# Fitting a nanobody to a putative antidote protein

A tyrosine with a glutamate on either side marks the helical surface that this nanobody faces. The target is a putative addiction module antidote protein from Gammaproteobacteria. All structures and binding effects here are computed estimates, with no experimental test behind them.

Target sequence: MARNVRATHNEHLRDPEIAAEYLSEALQDGEAAVILMALRNIAEAQEDGISGLAQRSELGRESMYKMLSAAGNPKLSSFTKVIRGLGLKLKVESDFEHRPAI

Starting nanobody: EVQLVESGGGLVQPGGSLRLSCAASGFTFSKAMMYWVRQAPGKGLEWVATIFGRSGKAYYVDSVKGRFTISRDNAKKSLYLQMNSLRAEDTAVYYCARDEVPGDPDYPYGGYIDYRGQGTLVTVSS

A model of the two together, with the target as the first chain:
């Protein structure tokens, strides 16, 4: 029988180091729904809630909720604002193992 | 079918050590974010440690930092928790867990920790 614990997950995602790694793993998966789910989990863990994150990200509260919904499809600018509001930055690095042979 | 089977618990004196093991099957272990969680008598479930699948980076609740080490062996589909300098407060049933599976209708957004085993009891007492 499967047992699930929702509240425990939220507590450790408040740590920005863990949040960064969690989101980085989701970004490597590449599916938009997975990336947005990870971002929502981080946003829900914030001490000031999703509304506080929206304010820090310079986004409307309704826009934040819509972005993080199951059907969300945010603009790149909104995504980067949320990343900055979380105190994170995006970094792109080479994936040499998956590059085509030259 | 997903299975998580914990072992290695027992009775140990304060200051002692134990190594817990978890055998995993039924999912792509090497990509899964894995957890150890614990439940002390009469208390709720507490997150203990996380290890990421791709990076292998590990993170710990403050109360176990420097004493516990989470590790994984992707070839053996196994997760481990090395527990040193054990204290009475570490007495609990320990569970191996994985992150939720995206797209599963029973796990919408919300960051669920999926644990399924019977757990393994660690008792720290003199």
């Amino acid at each position: 029988m499967a047992r699930n614990v929702r509240a425990t997950h939220n507590e450790h995602l408040r740590d920005p180091e863990i949040a960064a790694e969690y989101l980085s793993e989701a970004l490597q998966d590449g599916e938009a729904a997975v990336i947005l789910m990870a971002l929502r989990n981080i946003a829900e863990a914030q001490e000031d809630g999703i509304s506080g994150l929206a304010q820090r990200s310079e986004l409307g509260r309704e826009s934040m909720y819509k972005m993080l919904s199951a059907a969300g499809n945010p603009k790149l600018s909104s995504f980067t604002k949320v990343i900055r509001g979380l105190g994170l930055k995006l970094k792109v690095e080479s994936d040499f193992e998956h590059r085509p042979a030259i | 079918e997903v299975q998580l089977v914990e072992s290695g618990g027992g009775l140990v004196q304060p200051g002692g050590s134990l190594r817990l093991s978890c055998a995993a099957s039924g999912f792509t272990f090497s990509k899964a974010m894995m957890y150890w969680v614990r439940q002390a008598p009469g208390k709720g479930l507490e997150w203990v440690a996380t290890i990421f699948g791709r990076s292998g980076k590990a993170y710990y609740v403050d109360s176990v930092k420097g004493r516990f080490t989470i590790s994984r062996d992707n070839a053996k589909k196994s997760l481990y928790l090395q527990m040193n300098s054990l204290r009475a407060e570490d007495t609990a049933v320990y569970y191996c867990a994985r992150d939720e599976v995206p797209g599963d209708p029973d796990y919408p957004y919300g960051g669920y920790i999926d644990y399924r085993g019977q757990g393994t009891l660690v008792t720290v007492s003199s």

Residues are numbered sequentially along each chain, without an antibody numbering scheme. Each round mutates the nanobody and compares the variant with the parent sequence, meaning the best design so far.

## The CDR2 and CDR3 loops

Round 1. Would Phe52→Leu/Tyr115→Phe disrupt binding to the target?

Result: Yes, predicted binding is weakened. In CDR2, Phe52 lies against target Glu21, Tyr22 and Glu25, whereas leucine reaches only the glutamates. In CDR3, Phe115 gains contact with target Val5. The pose shifts, and binder Ser55 loses its hydrogen bond to target Glu21. Losing contact between the aromatic rings may be the cost, but neither mutation is isolated.

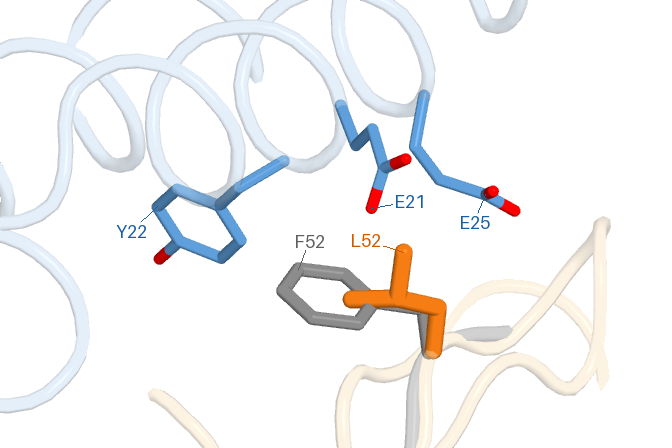
Phe52→Leu with target Glu21, Tyr22 and Glu25, the old binder overlaid on the new pose (old side chain gray, new orange, target blue). Each close-up shows one of several predicted models, with close polar atoms joined by dashes; the text goes by what most predictions agree on, which may be fewer bonds.

Round 2. With Pro102→Tyr/Tyr109→Asp, is binding tightened or loosened?

Result: Seemingly neither, in the model. CDR3 position 102 leaves target Val34 and Met37, and its new tyrosine hydrogen-bonds to the target backbone at Tyr22 and Ala26. Position 109 gives up its packing against target Met37, Arg40 and Ala70. Gains and losses may cancel, and the parent sequence stays.

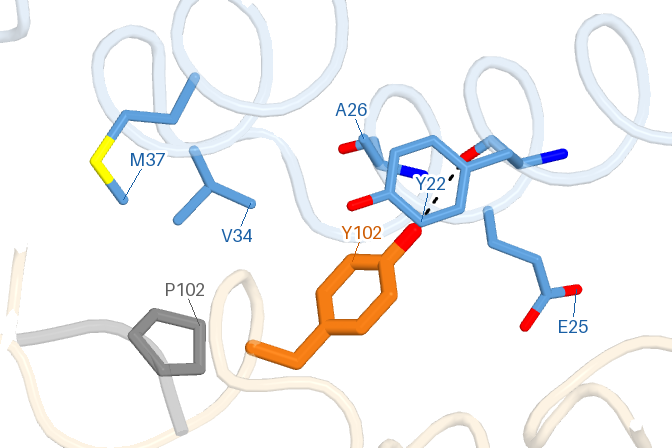
Pro102→Tyr with target Tyr22, Glu25, Ala26, Val34 and Met37.

Round 3. Would the Phe52→Tyr variant outcompete the parent sequence for the target?

Result: No, it is predicted to lose. The ring keeps the same neighbors, but the pose shifts, breaking the hydrogen bond from binder Ser55 to target Glu21 and some CDR3 packing. This site seems to accommodate the extra hydroxyl poorly.

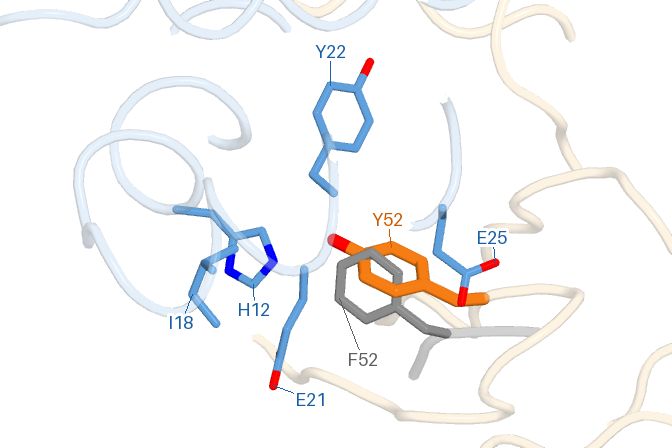
Phe52→Tyr with target His12, Ile18, Glu21, Tyr22 and Glu25.

Round 4. Determine whether binding rises after Phe52→Arg/Tyr109→Thr.

Result: No, predicted binding falls sharply. The variant has no reliable modeled placement, so its contacts cannot be read. Arginine might seem suited to the target's glutamates, but removing two packed aromatic rings plausibly outweighs any attraction.

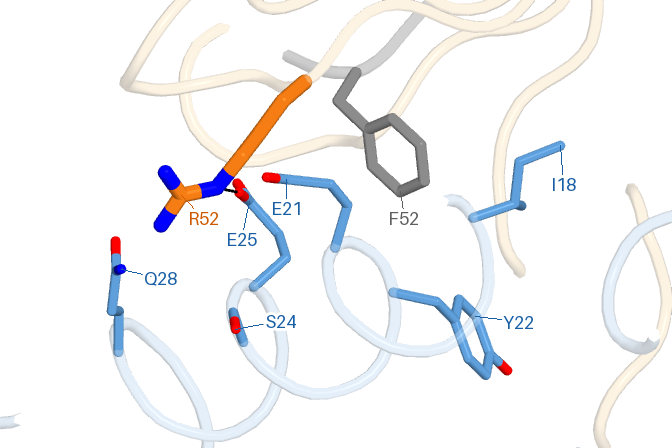
Phe52→Arg with target Glu21, Tyr22, Glu25 and their neighbors.

Round 5. Would Ser55→Ile/Tyr59→Glu/Asp99→Glu disrupt binding?

Result: Yes, severe disruption is predicted, and no trustworthy pose emerges. In the parent's CDR2, Ser55 hydrogen-bonds to target Glu21 and Tyr59 covers target Ile18 and Glu21, while CDR3's Asp99 only grazes target Tyr22. Removing a hydroxyl and adding negative charge near that glutamate could both hurt, though the effects cannot be separated.

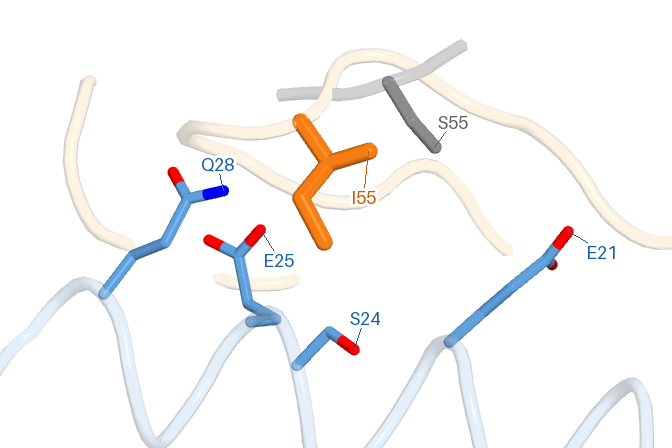
Ser55→Ile with target Glu21, Ser24, Glu25 and Gln28.

## CDR1 and the later stretch of CDR3

Round 6. With Tyr115→Arg, is binding tightened or loosened?

Result: Neither, by prediction. Tyr115 skims the target's N-terminus, and arginine settles against target Ala2, while binder Tyr109 loses target Met37. This peripheral position appears tolerant here, and the starting design remains the parent sequence.

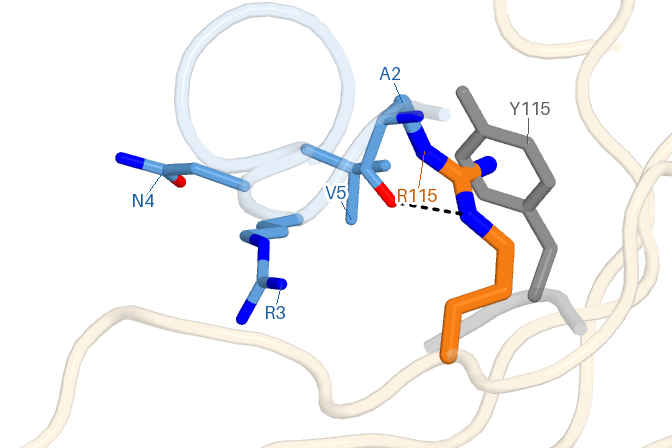
Tyr115→Arg with target Ala2, Arg3, Asn4 and Val5.

Round 7. Would the Met33→Val variant outcompete the parent sequence?

Result: Yes, the model suggests it would. Met33 in CDR1 touches target Tyr22, whereas valine makes no lasting contact. The nanobody shifts, and its Thr50, Asp99 and Glu100 gain hydrogen bonds to target His12, His9 and Asn4, respectively. The shorter side chain may allow better seating, despite some lost CDR3 contacts. Val33 is carried forward.

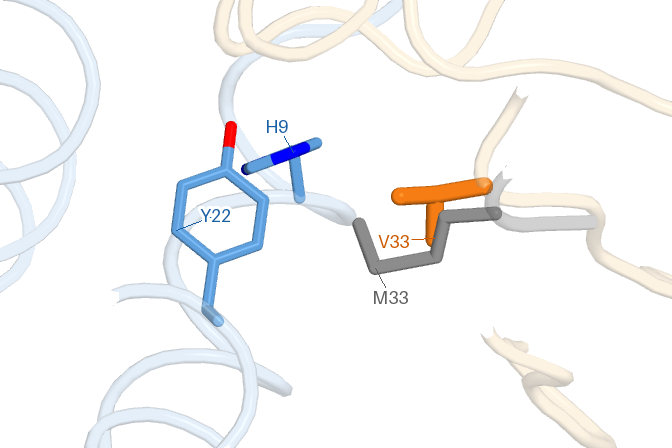
Met33→Val with target His9 and Tyr22.

Round 8. Determine whether binding rises after Tyr109→Asp/Tyr112→Gly.

Result: Yes, predicted binding rises. In the reseated parent, Tyr109 lies against target Tyr22, Glu25, Ala26, Val34 and Ala38. Aspartate instead touches target Ala70 and makes a backbone hydrogen bond to target Arg40. Glycine at 112 surrenders packing against target Asn4 and Arg6, while binder Pro102 gains target Ala33 and Met37. Shedding bulk may let CDR3 settle better, and both mutations join the parent sequence.

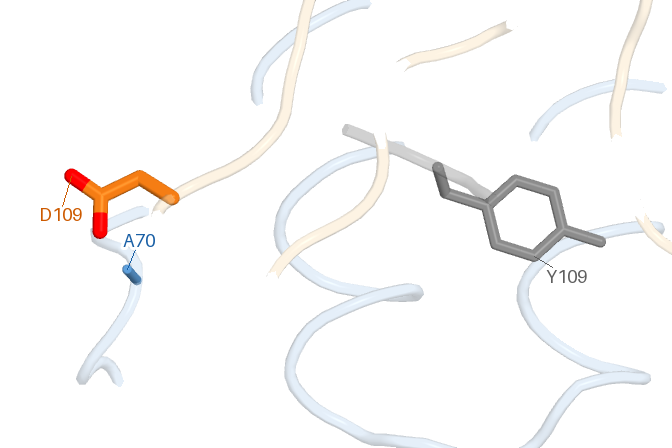
Tyr109→Asp with target Ala70, the old binder overlaid on the new pose.

## The CDR2 face and the middle of CDR3

Round 9. Would Tyr59→Trp/Pro102→Val disrupt binding?

Result: Yes, modeled binding is badly disrupted. Trp59 touches more of the target, adding His12, Tyr22 and Glu25, but Val102 loses proline's packing against target Ala33, Val34 and Met37. The pose moves, separating binder Phe52 from target Glu21 and costing binder Arg54 contacts with target Glu25. A larger ring's local gains may come at its neighbors' expense, although valine could also be responsible.

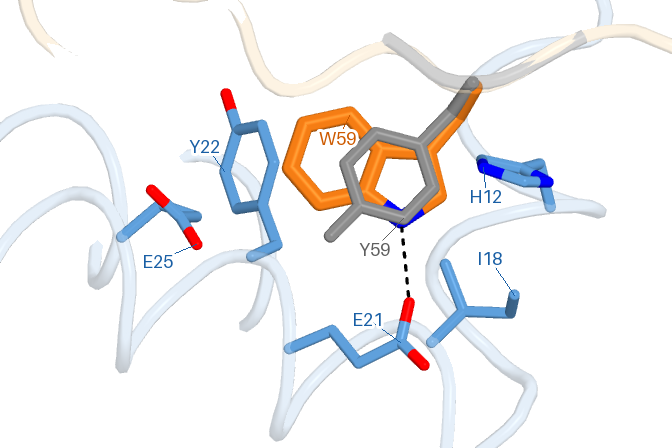
Tyr59→Trp with target His12, Ile18, Glu21, Tyr22 and Glu25, the old binder overlaid on the new pose.

Round 10. With Thr50→Asn, is binding tightened or loosened?

Result: Loosened, by the look of the model. Both side chains merely brush target His12 from CDR2, and asparagine also grazes target Ile18. The contacts do not explain the decline.

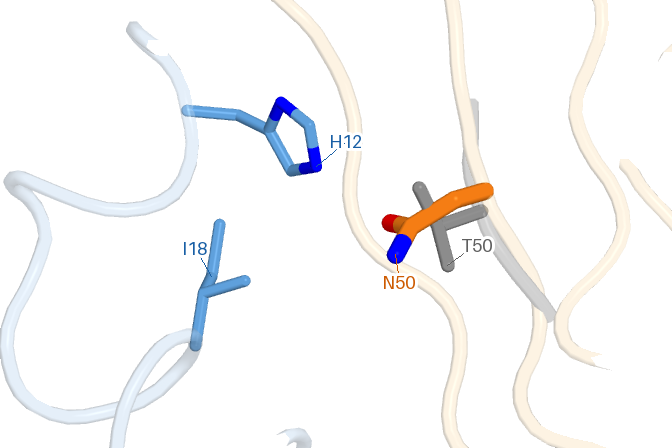
Thr50→Asn with target His12 and Ile18.

Round 11. Would the Tyr107→Asp variant outcompete the parent sequence?

Result: No, it would be expected to lose. Tyr107 in CDR3 rests against target Asn4, while aspartate finds no steady partner. Binder Asp109 also loses target Arg40 and Ala70. The ring may support the loop, or the two nearby aspartates may repel each other.

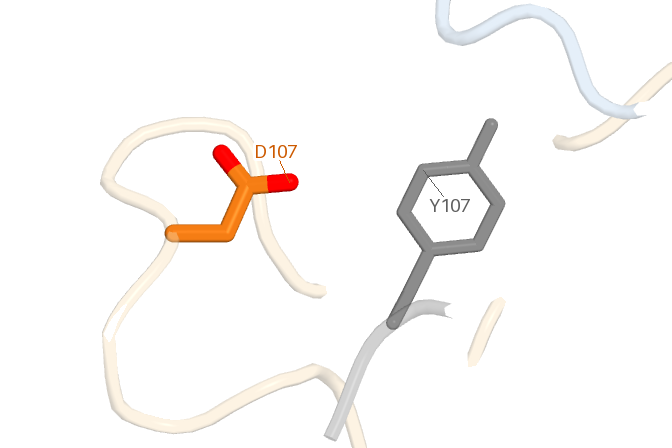
Tyr107→Asp, the old binder overlaid on the new pose, with no target residue near enough to draw.

Round 12. Determine whether binding rises after Phe52→Arg/Tyr107→Val.

Result: No, computed binding falls steeply, leaving no dependable pose. The mutations remove the rings that meet target Tyr22 and Asn4. The resemblance to round 4 casts suspicion on Arg52, although neither round tests it alone.

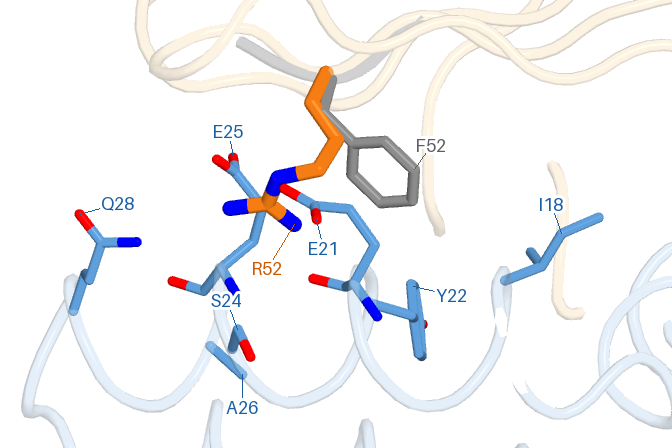
Phe52→Arg with target Glu21, Tyr22, Glu25 and their neighbors, the variant overlaid on the earlier pose.

Round 13. Would Thr50→Glu/Phe52→Ala/Tyr107→Phe disrupt binding?

Result: Yes, the predicted loss is large, and the variant cannot be placed with confidence. Alanine is probably too small to span target Glu21, Tyr22 and Glu25 as Phe52 does, and Glu50 adds length and charge near target His12. Phe107 keeps a ring and seems the mildest change, but individual contributions are unknown.

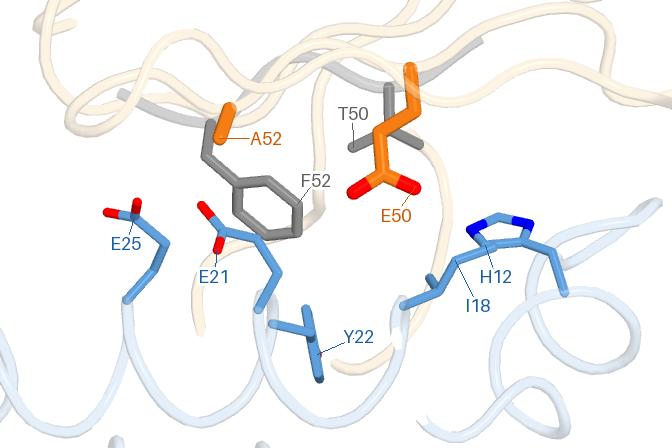
Phe52→Ala and Thr50→Glu with target His12, Ile18, Glu21, Tyr22 and Glu25.

## Around the target's acidic helix

Round 14. With Gly53→His/Asp99→Lys/Tyr115→Arg, is binding tightened or loosened?

Result: Loosened, according to the prediction. His53 in CDR2 keeps the backbone hydrogen bond to target Glu25. Lys99, however, loses aspartate's hydrogen bond and packing with target Tyr22, and Arg115 gives up the packing that Tyr115 now makes with target Val5. Binder Asp109 loses its contacts too. These CDR3 losses are a plausible cause.

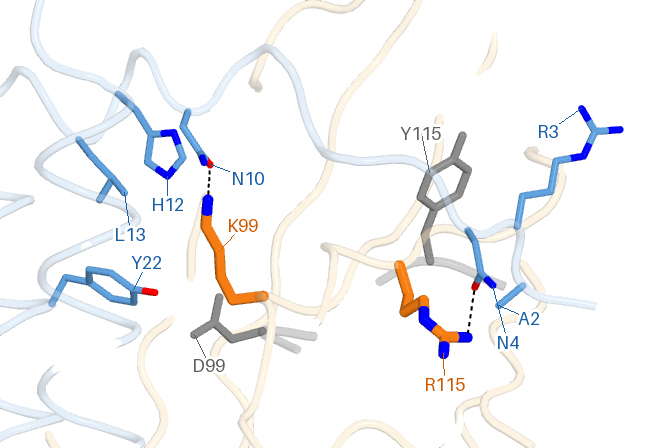
Asp99→Lys and Tyr115→Arg with target residues including Ala2, Arg3, Asn4, His12 and Tyr22.

Round 15. Would the Lys57→His variant outcompete the parent sequence?

Result: No, the model favors the parent. Lys57 in CDR2 forms a salt bridge with target Glu21, which the mostly neutral histidine replaces with a hydrogen bond. Binder Arg54 also loses its salt bridge to target Asp29. This acidic stretch appears to favor a full positive charge at 57.

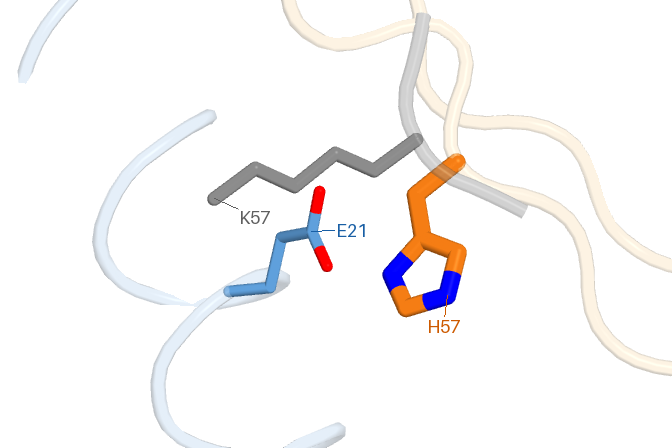
Lys57→His with target Glu21.

Round 16. Determine whether binding rises after Gly53→Pro/Pro102→Leu/Asp109→Tyr.

Result: Yes, it is predicted to rise. Pro53 trades a backbone hydrogen bond to target Glu25 for packing. Position 102 moves from target Ala33, Val34 and Met37 to Tyr22, Glu25 and Ala26, while Tyr109 retains contact with target Ala70. Binder Arg54 gains a salt bridge to target Glu25, and binder Tyr35 and Thr50 regain target His12. A stiffer CDR2 and leucine's nonpolar packing may both help, though neither is isolated. All three mutations are kept.

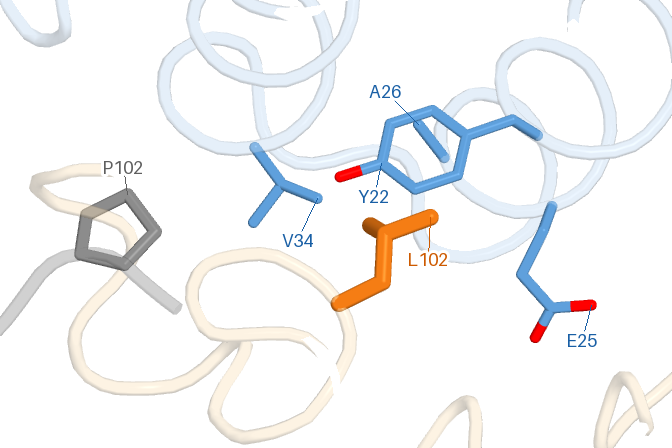
Pro102→Leu with target Tyr22, Glu25, Ala26 and Val34, the old binder overlaid on the new pose.

## The whole interface

Round 16 gives the best design overall, with a confidently modeled interface and predicted binding far better than the start's. It carries Met33→Val/Gly53→Pro/Pro102→Leu/Tyr112→Gly, position 109 having returned to tyrosine.

Final nanobody: EVQLVESGGGLVQPGGSLRLSCAASGFTFSKAVMYWVRQAPGKGLEWVATIFPRSGKAYYVDSVKGRFTISRDNAKKSLYLQMNSLRAEDTAVYYCARDEVLGDPDYPYGGGIDYRGQGTLVTVSS

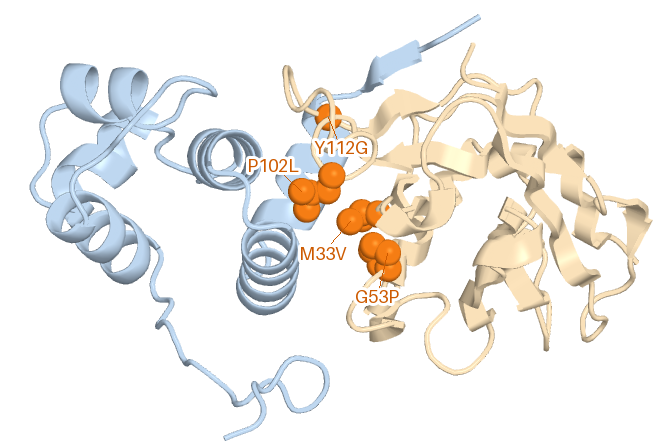
The final complex, with the target pale blue, the binder pale orange and side chains that differ from the start as orange spheres.

The predictions favor a CDR2 matched to the target's acidic helix. Phenylalanine at 52 meets target Tyr22, while binder Ser55, Lys57 and Tyr59 engage target Glu21, and binder Arg54 pairs with target Glu25 and Asp29. Binder Thr50 and Asp99 add short polar side chains that hydrogen-bond to the target's histidines.

They also favor the compact valine at 33, tyrosine over aspartate at 107 and, within the combinations tried, proline at 53, leucine at 102 and glycine at 112. In the resulting model, binder Ile113 and Tyr115 pair backbone to backbone with target Val5 and Arg3.

The predictions argue against replacing Phe52, even with tyrosine, against swapping Lys57 for a largely uncharged residue, and against larger side chains at 50. Extra bulk deserves caution generally, since a residue can gain contacts while the interface as a whole fares worse.